# Designing a minibinder against a GCN5-related N-acetyltransferase

The target is a GCN5-related N-acetyltransferase from Intrasporangiaceae, possibly just one domain of it.

Target sequence: MIELVRPTSLLADQWWELVDEFGTAAIHGSAYRPDDRADLERPGGLEAWVDLLASYEVDGSDLPEGWVPASYRWVIDDERLVGTITVRHRLTAALLVVGGHIGYAVRPSARRRGVATAALRQALGIAARFGVDPALVTCEDDNLASARTILAAGGVLEDVRGTSRRYWVPTAPRAGFHP

Starting binder: SPNVENLTDRQIDERFAELQRRLSDLIDAQPGAGDRALREGVRAAIEAIPAELEAVLDEYLAFEAAVRELRQ

Backbone model:
Amino acid sequence: MIELVRPTSLLADQWWELVDEFGTAAIHGSAYRPDDRADLERPGGLEAWVDLLASYEVDGSDLPEGWVPASYRWVIDDERLVGTITVRHRLTAALLVVGGHIGYAVRPSARRRGVATAALRQALGIAARFGVDPALVTCEDDNLASARTILAAGGVLEDVRGTSRRYWVPTAPRAGFHP
Amino acid sequence: SPNVENLTDRQIDERFAELQRRLSDLIDAQPGAGDRALREGVRAAIEAIPAELEAVLDEYLAFEAAVRELRQ
């Protein structure tokens, strides 16, 4: 069963195993940068980081200029941390091109069994709660797995900008609408 | 305005991909990471990210417009 949970230092060992599995690849939807690892591994570092991410979900929080309120979540599959997903509550000019409302990543060892699609569908529910409908979801033009995930969640391709495929995904199905 | 007349289609795609990777890295970056945000010098790093993102976005939009003009 796929669950979205708020990031927590209680899962620190699983978090670092996930990071190690991604290696040098970007962990989309995580807010994690490899350059921050040493700081986050210090005592209290991960705890302070996940608390900071939780604070960004509140509209009117002390966000840096250029950032938007966002819901940061970790993807749990039967108690295993398998991915990250972020729901941004508003778009900026940059997010309209790349990033969109929802960014996500699933660790390589867990990319089967519809994990990404299940996580995305639950994230659409979060988006709806914050008044986002439809949600913008993007992927690289050559990323067939992500394109299939977005389509399975009901996405409709708008266009491709550069190499960014841009889909609009309903967050609250309307009467008579079926993806 | 970027000079795109001498670029091949492959070079155009590579430039888009590079600019989009830079945008993605800045978008995915957290604002200064939790504990790091409170340490010496970290405030300046947090304040720099939006300006860096804006600069890369401006470069992307200018390149996009130049390619669109070329391909009319």
């Amino acid at each position: 069963m796929i669950e979205l949970v708020r990031p927590t230092s209680l899962l620190a060992d699983q978090w670092w195993e996930l990071v190690d599995e991604f290696g040098t690849a970007a962990i989309h939807g995580s807010a994690y940068r490899p350059d921050d690892r040493a700081d986050l591994e210090r005592p209290g570092g991960l705890e302070a980081w996940v608390d900071l991410l939780a604070s960004y979900e509140v509209d009117g929080s002390d966000l840096p200029e250029g950032w938007v309120p966002a819901s940061y979540r970790w993807v749990i599959d039967d108690e295993r941390l398998v991915g990250t997903i972020t729901v941004r509550h508003r778009l900026t000019a940059a997010l309209l091109v790349v990033g969109g409302h929802i960014g996500y990543a699933v660790r390589p060892s867990a990319r089967r069994r519809g994990v990404a699609t299940a996580a995305l569908r639950q994230a659409l529910g979060i988006a709806a709660r914050f008044g986002v409908d439809p949600a913008l979801v993007t992927c690289e033009d050559d990323n067939l797995a992500s394109a299939r995930t977005i389509l399975a969640a009901g996405g409709v391709l708008e266009d491709v900008r550069g190499t960014s495929r841009r889909y609009w995904v309903p967050t609250a199905p309307r009467a008579g609408f079926h993806p | 305005s970027p000079n795109v007349e001498n670029l091949t289609d492959r070079q155009i795609d590579e430039r888009f991909a590079e600019l989009q990777r830079r945008l993605s890295d800045l978008i995915d970056a957290q604002p200064g990471a939790g504990d790091r945000a409170l340490r010496e010098g970290v405030r300046a790093a947090i304040e720099a990210i939006p300006a860096e993102l804006e600069a890369v976005l401006d470069e992307y939009l200018a390149f996009e417009a130049a390619v669109r003009e070329l391909r009319q």

Nothing here is measured in the lab: all structures and binding effects are computational predictions.

## The far end of the first helix

The first candidate changes the binder with p.Ser24Gly, p.Ala29Gly and p.Pro50Gln. Ser24 grazes target His28 and Val98, Ala29 rests on target Arg33, and Pro50 on target Glu65. Once these are introduced, the predicted interaction weakens sharply, with no reliable pose. Two new glycines might loosen the helix, but no change can be blamed individually.

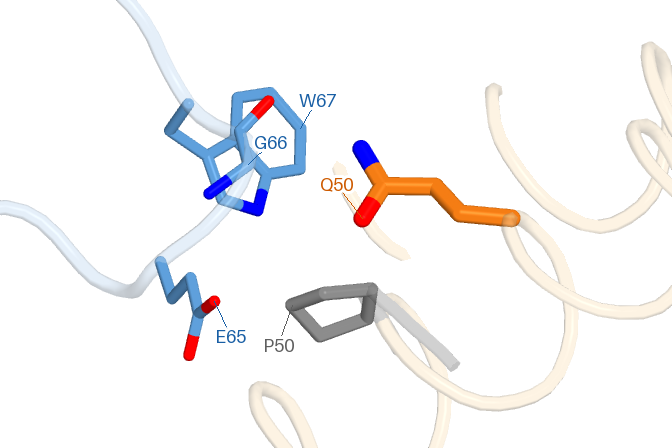
p.Pro50Gln near target Glu65, Gly66 and Trp67, with the old side chain gray, the new one orange and target residues blue. Here and below, any dashes link polar atoms that lie close in one sampled model; the text goes by what most predictions agree on, which may be fewer bonds.

Back on the starting design, the next candidate pairs p.Pro31Ala with p.Pro50Gln. Pro31 sits against target Tyr56, Pro64 and Trp67, and Pro50 against target Glu65. For this pair, predicted binding is much lower. No convincing complex forms, perhaps because this pose relies on the prolines' packing or rigidity.

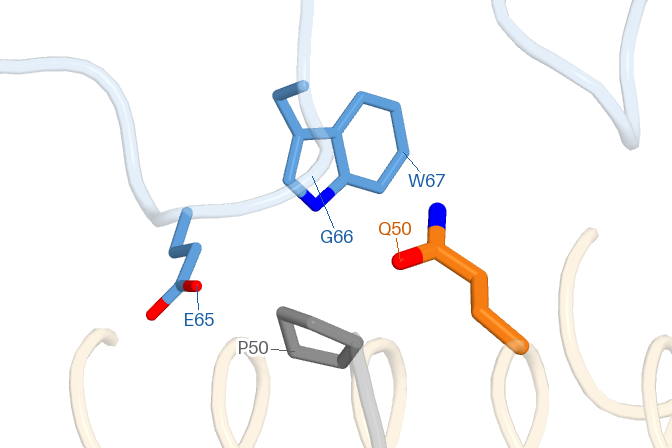
p.Pro50Gln beside target Glu65, Gly66 and Trp67.

Next come p.Asp28Phe, p.Gln30Asp and p.Pro31Tyr. Asp28 hydrogen-bonds to target His28 and forms a salt bridge with target Arg88, Gln30 touches target Ala31, and Pro31 meets target Tyr56, Pro64 and Trp67. Here's my read on the prediction: probably a large loss in affinity. The placement is uncertain, but phenylalanine cannot replace aspartate's polar bonds, and two aromatic rings may crowd this stretch.

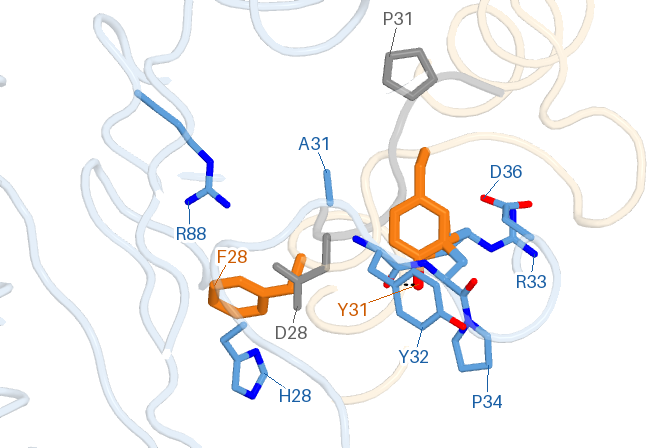
p.Asp28Phe and p.Pro31Tyr among target His28, Ala31, Tyr32, Arg33 and Arg88.

Now take p.Asp35Leu, p.Leu38Arg and p.Pro50Gln. Asp35 and Leu38 have no consistent target contact, while Pro50 leans on target Glu65. Once these are in, the modelled interaction strengthens greatly, and this candidate becomes the incumbent.

The binder shifts. Leu35 packs against target Ala48, Trp49 and Leu52, Arg38 brushes target Leu52 and Ser55, and Gln50 skims target Glu65, Gly66 and Trp67. Binder Pro31 trades target Pro64 for Ala31 and Leu53, while binder Asp28 loses its bond to target His28. Covering a hydrophobic patch with leucine in place of a charged group is my best explanation, though it isn't tested alone.

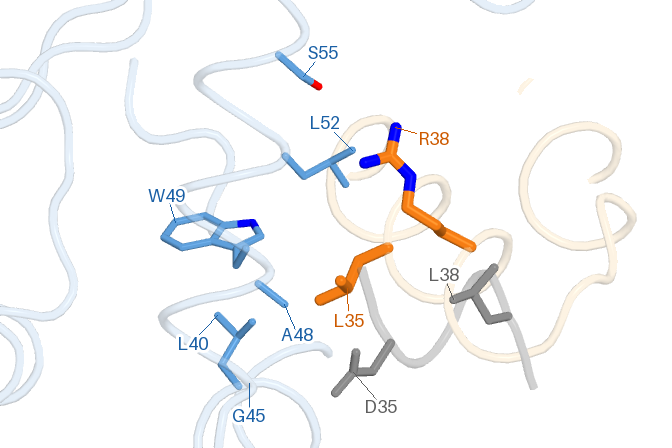
p.Asp35Leu and p.Leu38Arg beside target Ala48, Trp49, Leu52 and Ser55.

## Around target Arg161 to Thr163

The following candidate adds p.Gln20Asn, p.Gln30Met and p.Leu57Val. Gln20 hydrogen-bonds to the target's Arg161 backbone and to Thr163, Gln30 lies on target Trp67, and Leu57 covers target Ala93 and Ala94. For this set, computed binding is far lower, without a trustworthy pose. Asparagine and valine are each a carbon shorter than the residues they replace and may not reach their partners.

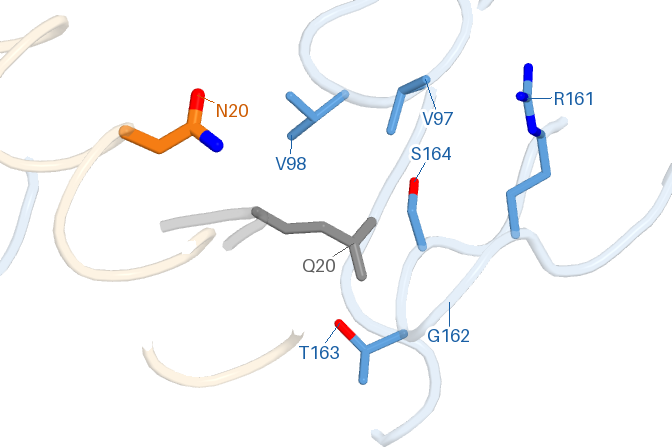
p.Gln20Asn near target Val97, Arg161, Gly162 and Thr163.

Then come p.Phe16Met and p.Ala29Gly. Phe16 lies over target Gly162, and Ala29 against target Arg33. My read on the model: probably a big drop in affinity. No dependable pose emerges. A flat ring may suit the exposed backbone at a glycine better than flexible methionine, although the two changes are confounded.

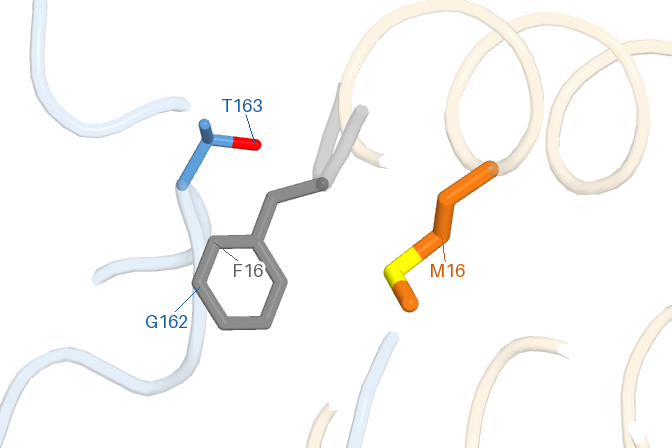
p.Phe16Met next to target Gly162 and Thr163.

Another candidate combines p.Ala17Met, p.Gln20Asn and p.Tyr60Asp. Ala17 grazes target Thr163, Gln20 bonds to target Arg161 and Thr163, and Tyr60 packs on target Val97 while hydrogen-bonding to the target's Gly162 backbone. With these introduced, the predicted interaction weakens drastically and the placement becomes unclear. Shortening both hydrogen-bonding side chains plausibly undoes this part of the interface.

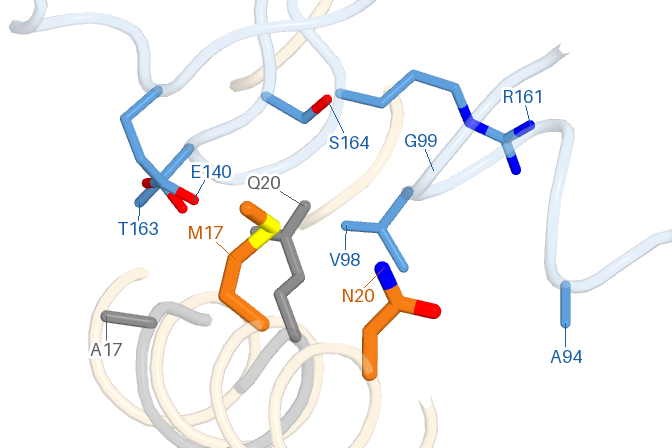
p.Gln20Asn and p.Ala17Met near target Val98, Arg161, Thr163 and Ser164.

## Target Trp67 and the neighboring helix

Next are p.Ala29Gly, p.Gln50Ala and p.Leu61Glu. Ala29 contacts target Arg33, Gln50 lightly touches target Glu65 through Trp67, and Leu61 just reaches target Arg161. For this trio, modelled binding is much lower, and no pose is credible. Such modest contacts don't explain so large a loss.

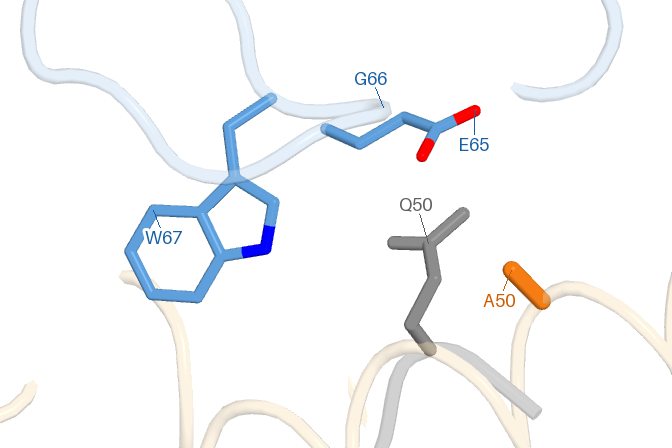
p.Gln50Ala beside target Glu65, Gly66 and Trp67.

Consider p.Gln11Glu with p.Gly34Ala. Gln11 has no lasting target contact, and Gly34 only skims target Leu52, Tyr56 and Trp67. My read on the computation: probably a gain in affinity, making this the incumbent. Glu11 stays out of contact, but Ala34 packs against target Trp67. Binder Gln20 and Leu23 also pick up target Val97, the former with a hydrogen bond to its backbone. The added methyl may fill a gap and steady the helix, though Glu11 could contribute indirectly.

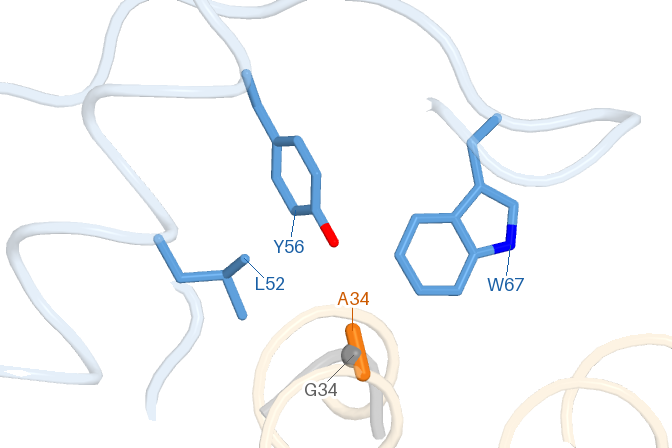
p.Gly34Ala among target Leu52, Tyr56 and Trp67.

The next candidate carries p.Asp13Asn, p.Pro31Ala and p.Leu70Ala. Asp13 brushes target Thr163, Pro31 packs against target Ala31 and Leu53, and Leu70 makes no regular contact. Once these are introduced, the predicted interaction persists about unaltered, so the incumbent stays. Asn13 settles on target Thr163, Ala70 remains free, and the new alanine at 31 touches its surroundings only lightly. Binder Gln20 exchanges target Val97 for Val98 and loses its bond to target Arg161. Gains and losses may cancel, and proline seems dispensable in this pose.

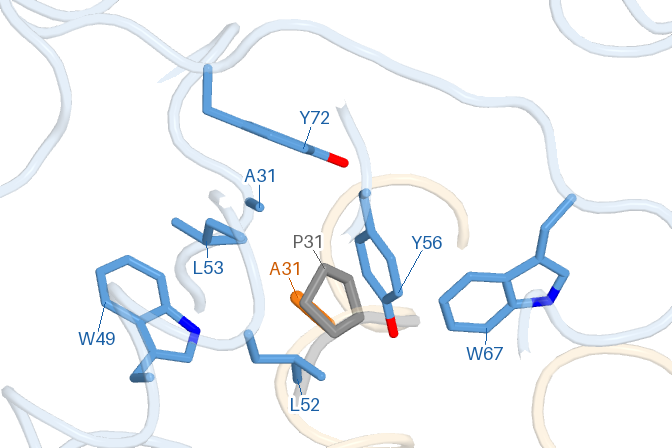
p.Pro31Ala near target Ala31, Trp49, Leu52, Leu53 and Trp67.

Now try p.Ala17Asn, p.Leu35Ile and p.Tyr60Asp. Ala17 is just touching target Thr163, Leu35 covers target Ala48, Trp49 and Leu52, and Tyr60 holds target Val97 and Gly162. For these changes, expected binding is far lower, with no settled pose. Losing the tyrosine is again a suspect, and isoleucine's branching near the backbone may fit the patch poorly.

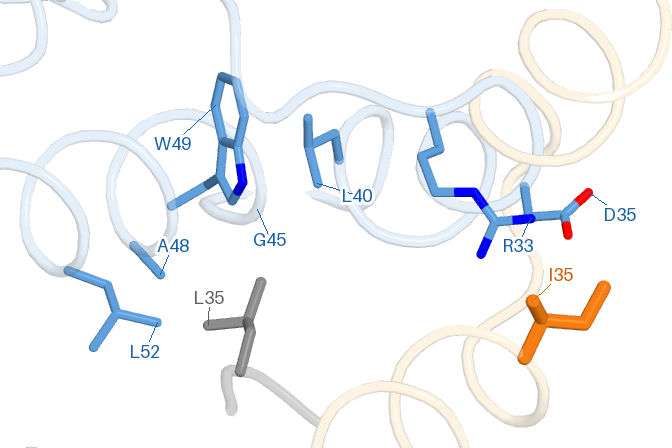
p.Leu35Ile beside target Leu40, Ala48, Trp49 and Leu52.

## The target's Ala31 to Arg33 loop

The following pair is p.Ala29Val and p.Leu61Val. Ala29 rests on target Arg33, and Leu61 grazes target Arg161. Here's my read on the prediction: probably a large loss in affinity. Val29 still meets target Arg33, but Val61 loses contact. Binder Gln20 lets go of target Val97 and binder Asp28 of target Arg33, though binder Tyr60 gains a bond to the target's Arg161 backbone. Valine is a poor helix former, and two may disturb the fit.

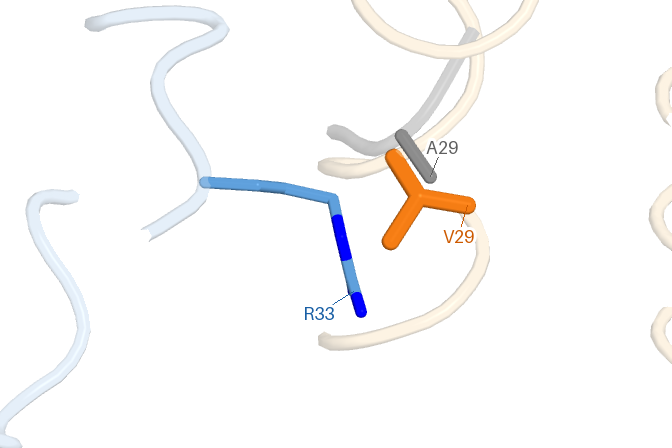
p.Ala29Val next to target Arg33.

Then come p.Ala29Gly, p.Pro31Ala and p.Glu69Arg. Ala29 touches target Arg33, Pro31 sits on target Ala31 and Leu53, and Glu69 has no stable contact. Once all three are introduced, the computed interaction strengthens, and this candidate takes over as the incumbent.

Gly29 and the alanine at 31 make only light contacts, and Arg69 makes no steady one. Binder Asp28 gains a backbone-to-backbone hydrogen bond with target Tyr32, binder Arg39 bonds to the target's Asp39 backbone, and binder Arg38 packs on target Leu52. Binder Asp28 leaves target Arg33, and binder Leu35 leaves target Trp49. Smaller residues may let the backbones approach, but p.Ala29Gly also appears in three much weaker candidates, so any benefit seems to depend on context.

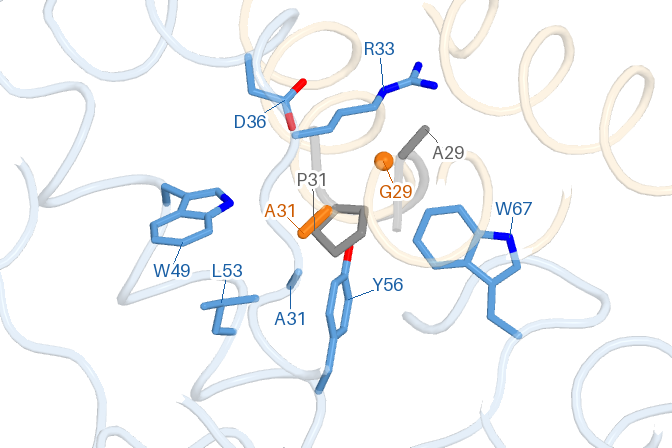
p.Pro31Ala and p.Ala29Gly near target Ala31, Arg33, Asp36 and Trp49.

## Contacts along both binder helices

Next are p.Gly32His, p.Arg43Asn and p.Tyr60Asp. Gly32 skims target Asp36 and Trp49, Arg43 skims target Pro64 and Glu65, and Tyr60 engages target Val97 and Gly162. For this combination, predicted binding is much lower, and the pose is unreliable. Histidine may lack room, and aspartate offers neither tyrosine's ring nor its reach.

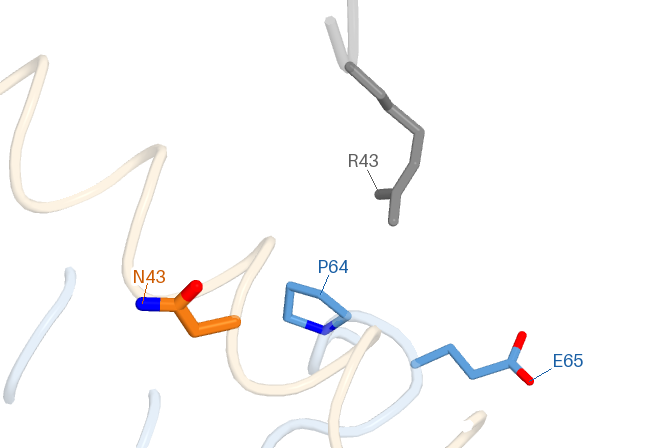
p.Arg43Asn near target Pro64 and Glu65.

Another candidate has p.Arg38Met and p.Tyr60Glu. Arg38 lies on target Leu52, while Tyr60 covers target Val97 and bonds to target Gly162. My read on the model: probably a steep loss in affinity. No convincing complex forms. Glutamate's charge likely suits the valine surface no better than aspartate's, though Tyr60 is never changed alone.

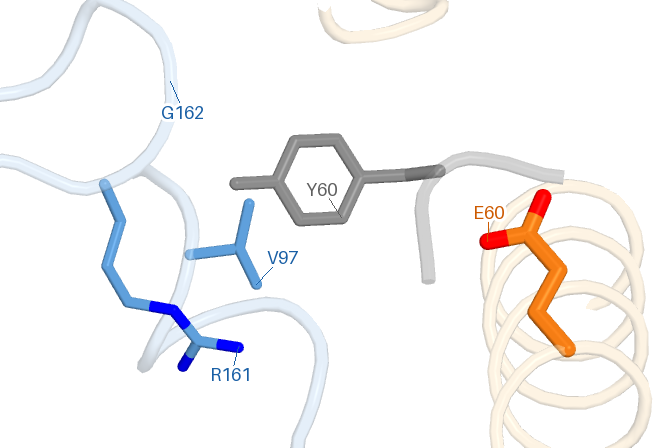
p.Tyr60Glu beside target Val97, Arg161 and Gly162.

Now take p.Gln30Gly and p.Leu35Phe. Gln30 rests on target Trp67, and Leu35 on target Ala48 and Leu52. With both introduced, the modelled interaction weakens greatly. Neither new residue holds a contact, and distant binder Gln20 loses its bonds to target Val97 and Arg161. Phenylalanine may be too bulky for the patch, while glycine removes the side chain that lay on the tryptophan.

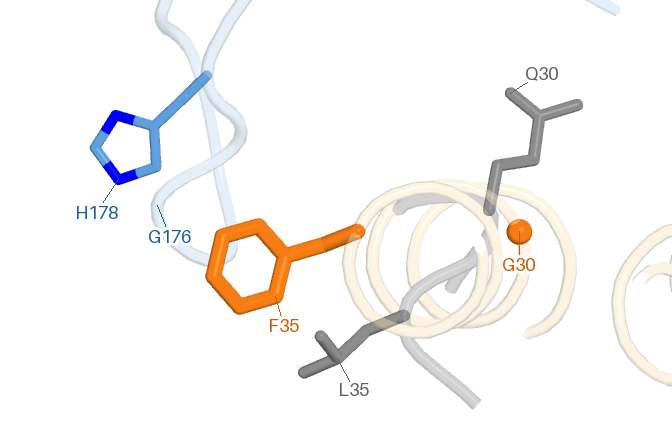
p.Leu35Phe and p.Gln30Gly, shown with target Gly176 and His178.

## What the target wants from a binder

The best design overall carries p.Gln11Glu, p.Ala29Gly, p.Pro31Ala, p.Gly34Ala, p.Asp35Leu, p.Leu38Arg, p.Pro50Gln and p.Glu69Arg. It is predicted to bind far better than the start, with a confidently modelled interface.

Final binder: SPNVENLTDREIDERFAELQRRLSDLIDGQAGAALRARREGVRAAIEAIQAELEAVLDEYLAFEAAVRRLRQ

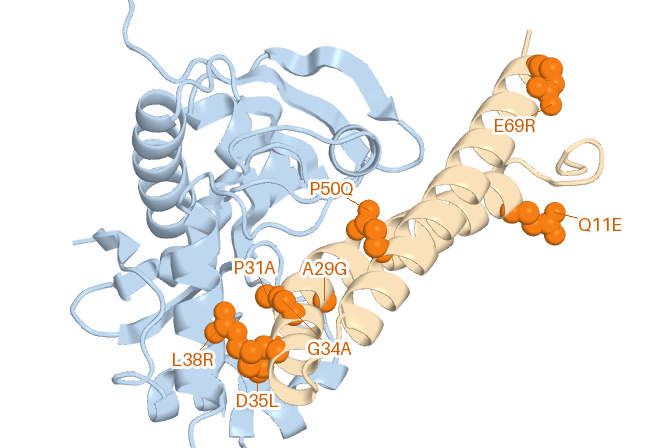
The final complex, with the target pale blue, the binder pale orange and side chains that differ from the start as orange spheres.

The predictions favor a binder that holds two regions. In one, binder Gln20 needs the length to hydrogen-bond with target Val97, Arg161 and Thr163, and binder Tyr60 supplies a ring for target Val97 and a hydrogen bond to target Gly162. Binder Phe16 covers that glycine, binder Leu57 covers target Ala93 and Ala94, and binder Glu64 pairs with target Arg161.

In the other, they favor leucine at binder position 35 against target Ala48 and Leu52, with binder Arg38 alongside. Binder Gln30, Ala34, Ile46 and Gln50 surround target Trp67, and binder Arg39 forms a salt bridge with target Asp39. Small residues at binder positions 29 and 31 work in this setting, where binder Asp28 bonds to the target backbone.

The models argue against acids at binder position 60, a shorter amide at 20, isoleucine or phenylalanine at 35, and added bulk at 28, 29, 31 and 32. Every candidate combines changes, so these preferences remain inferences.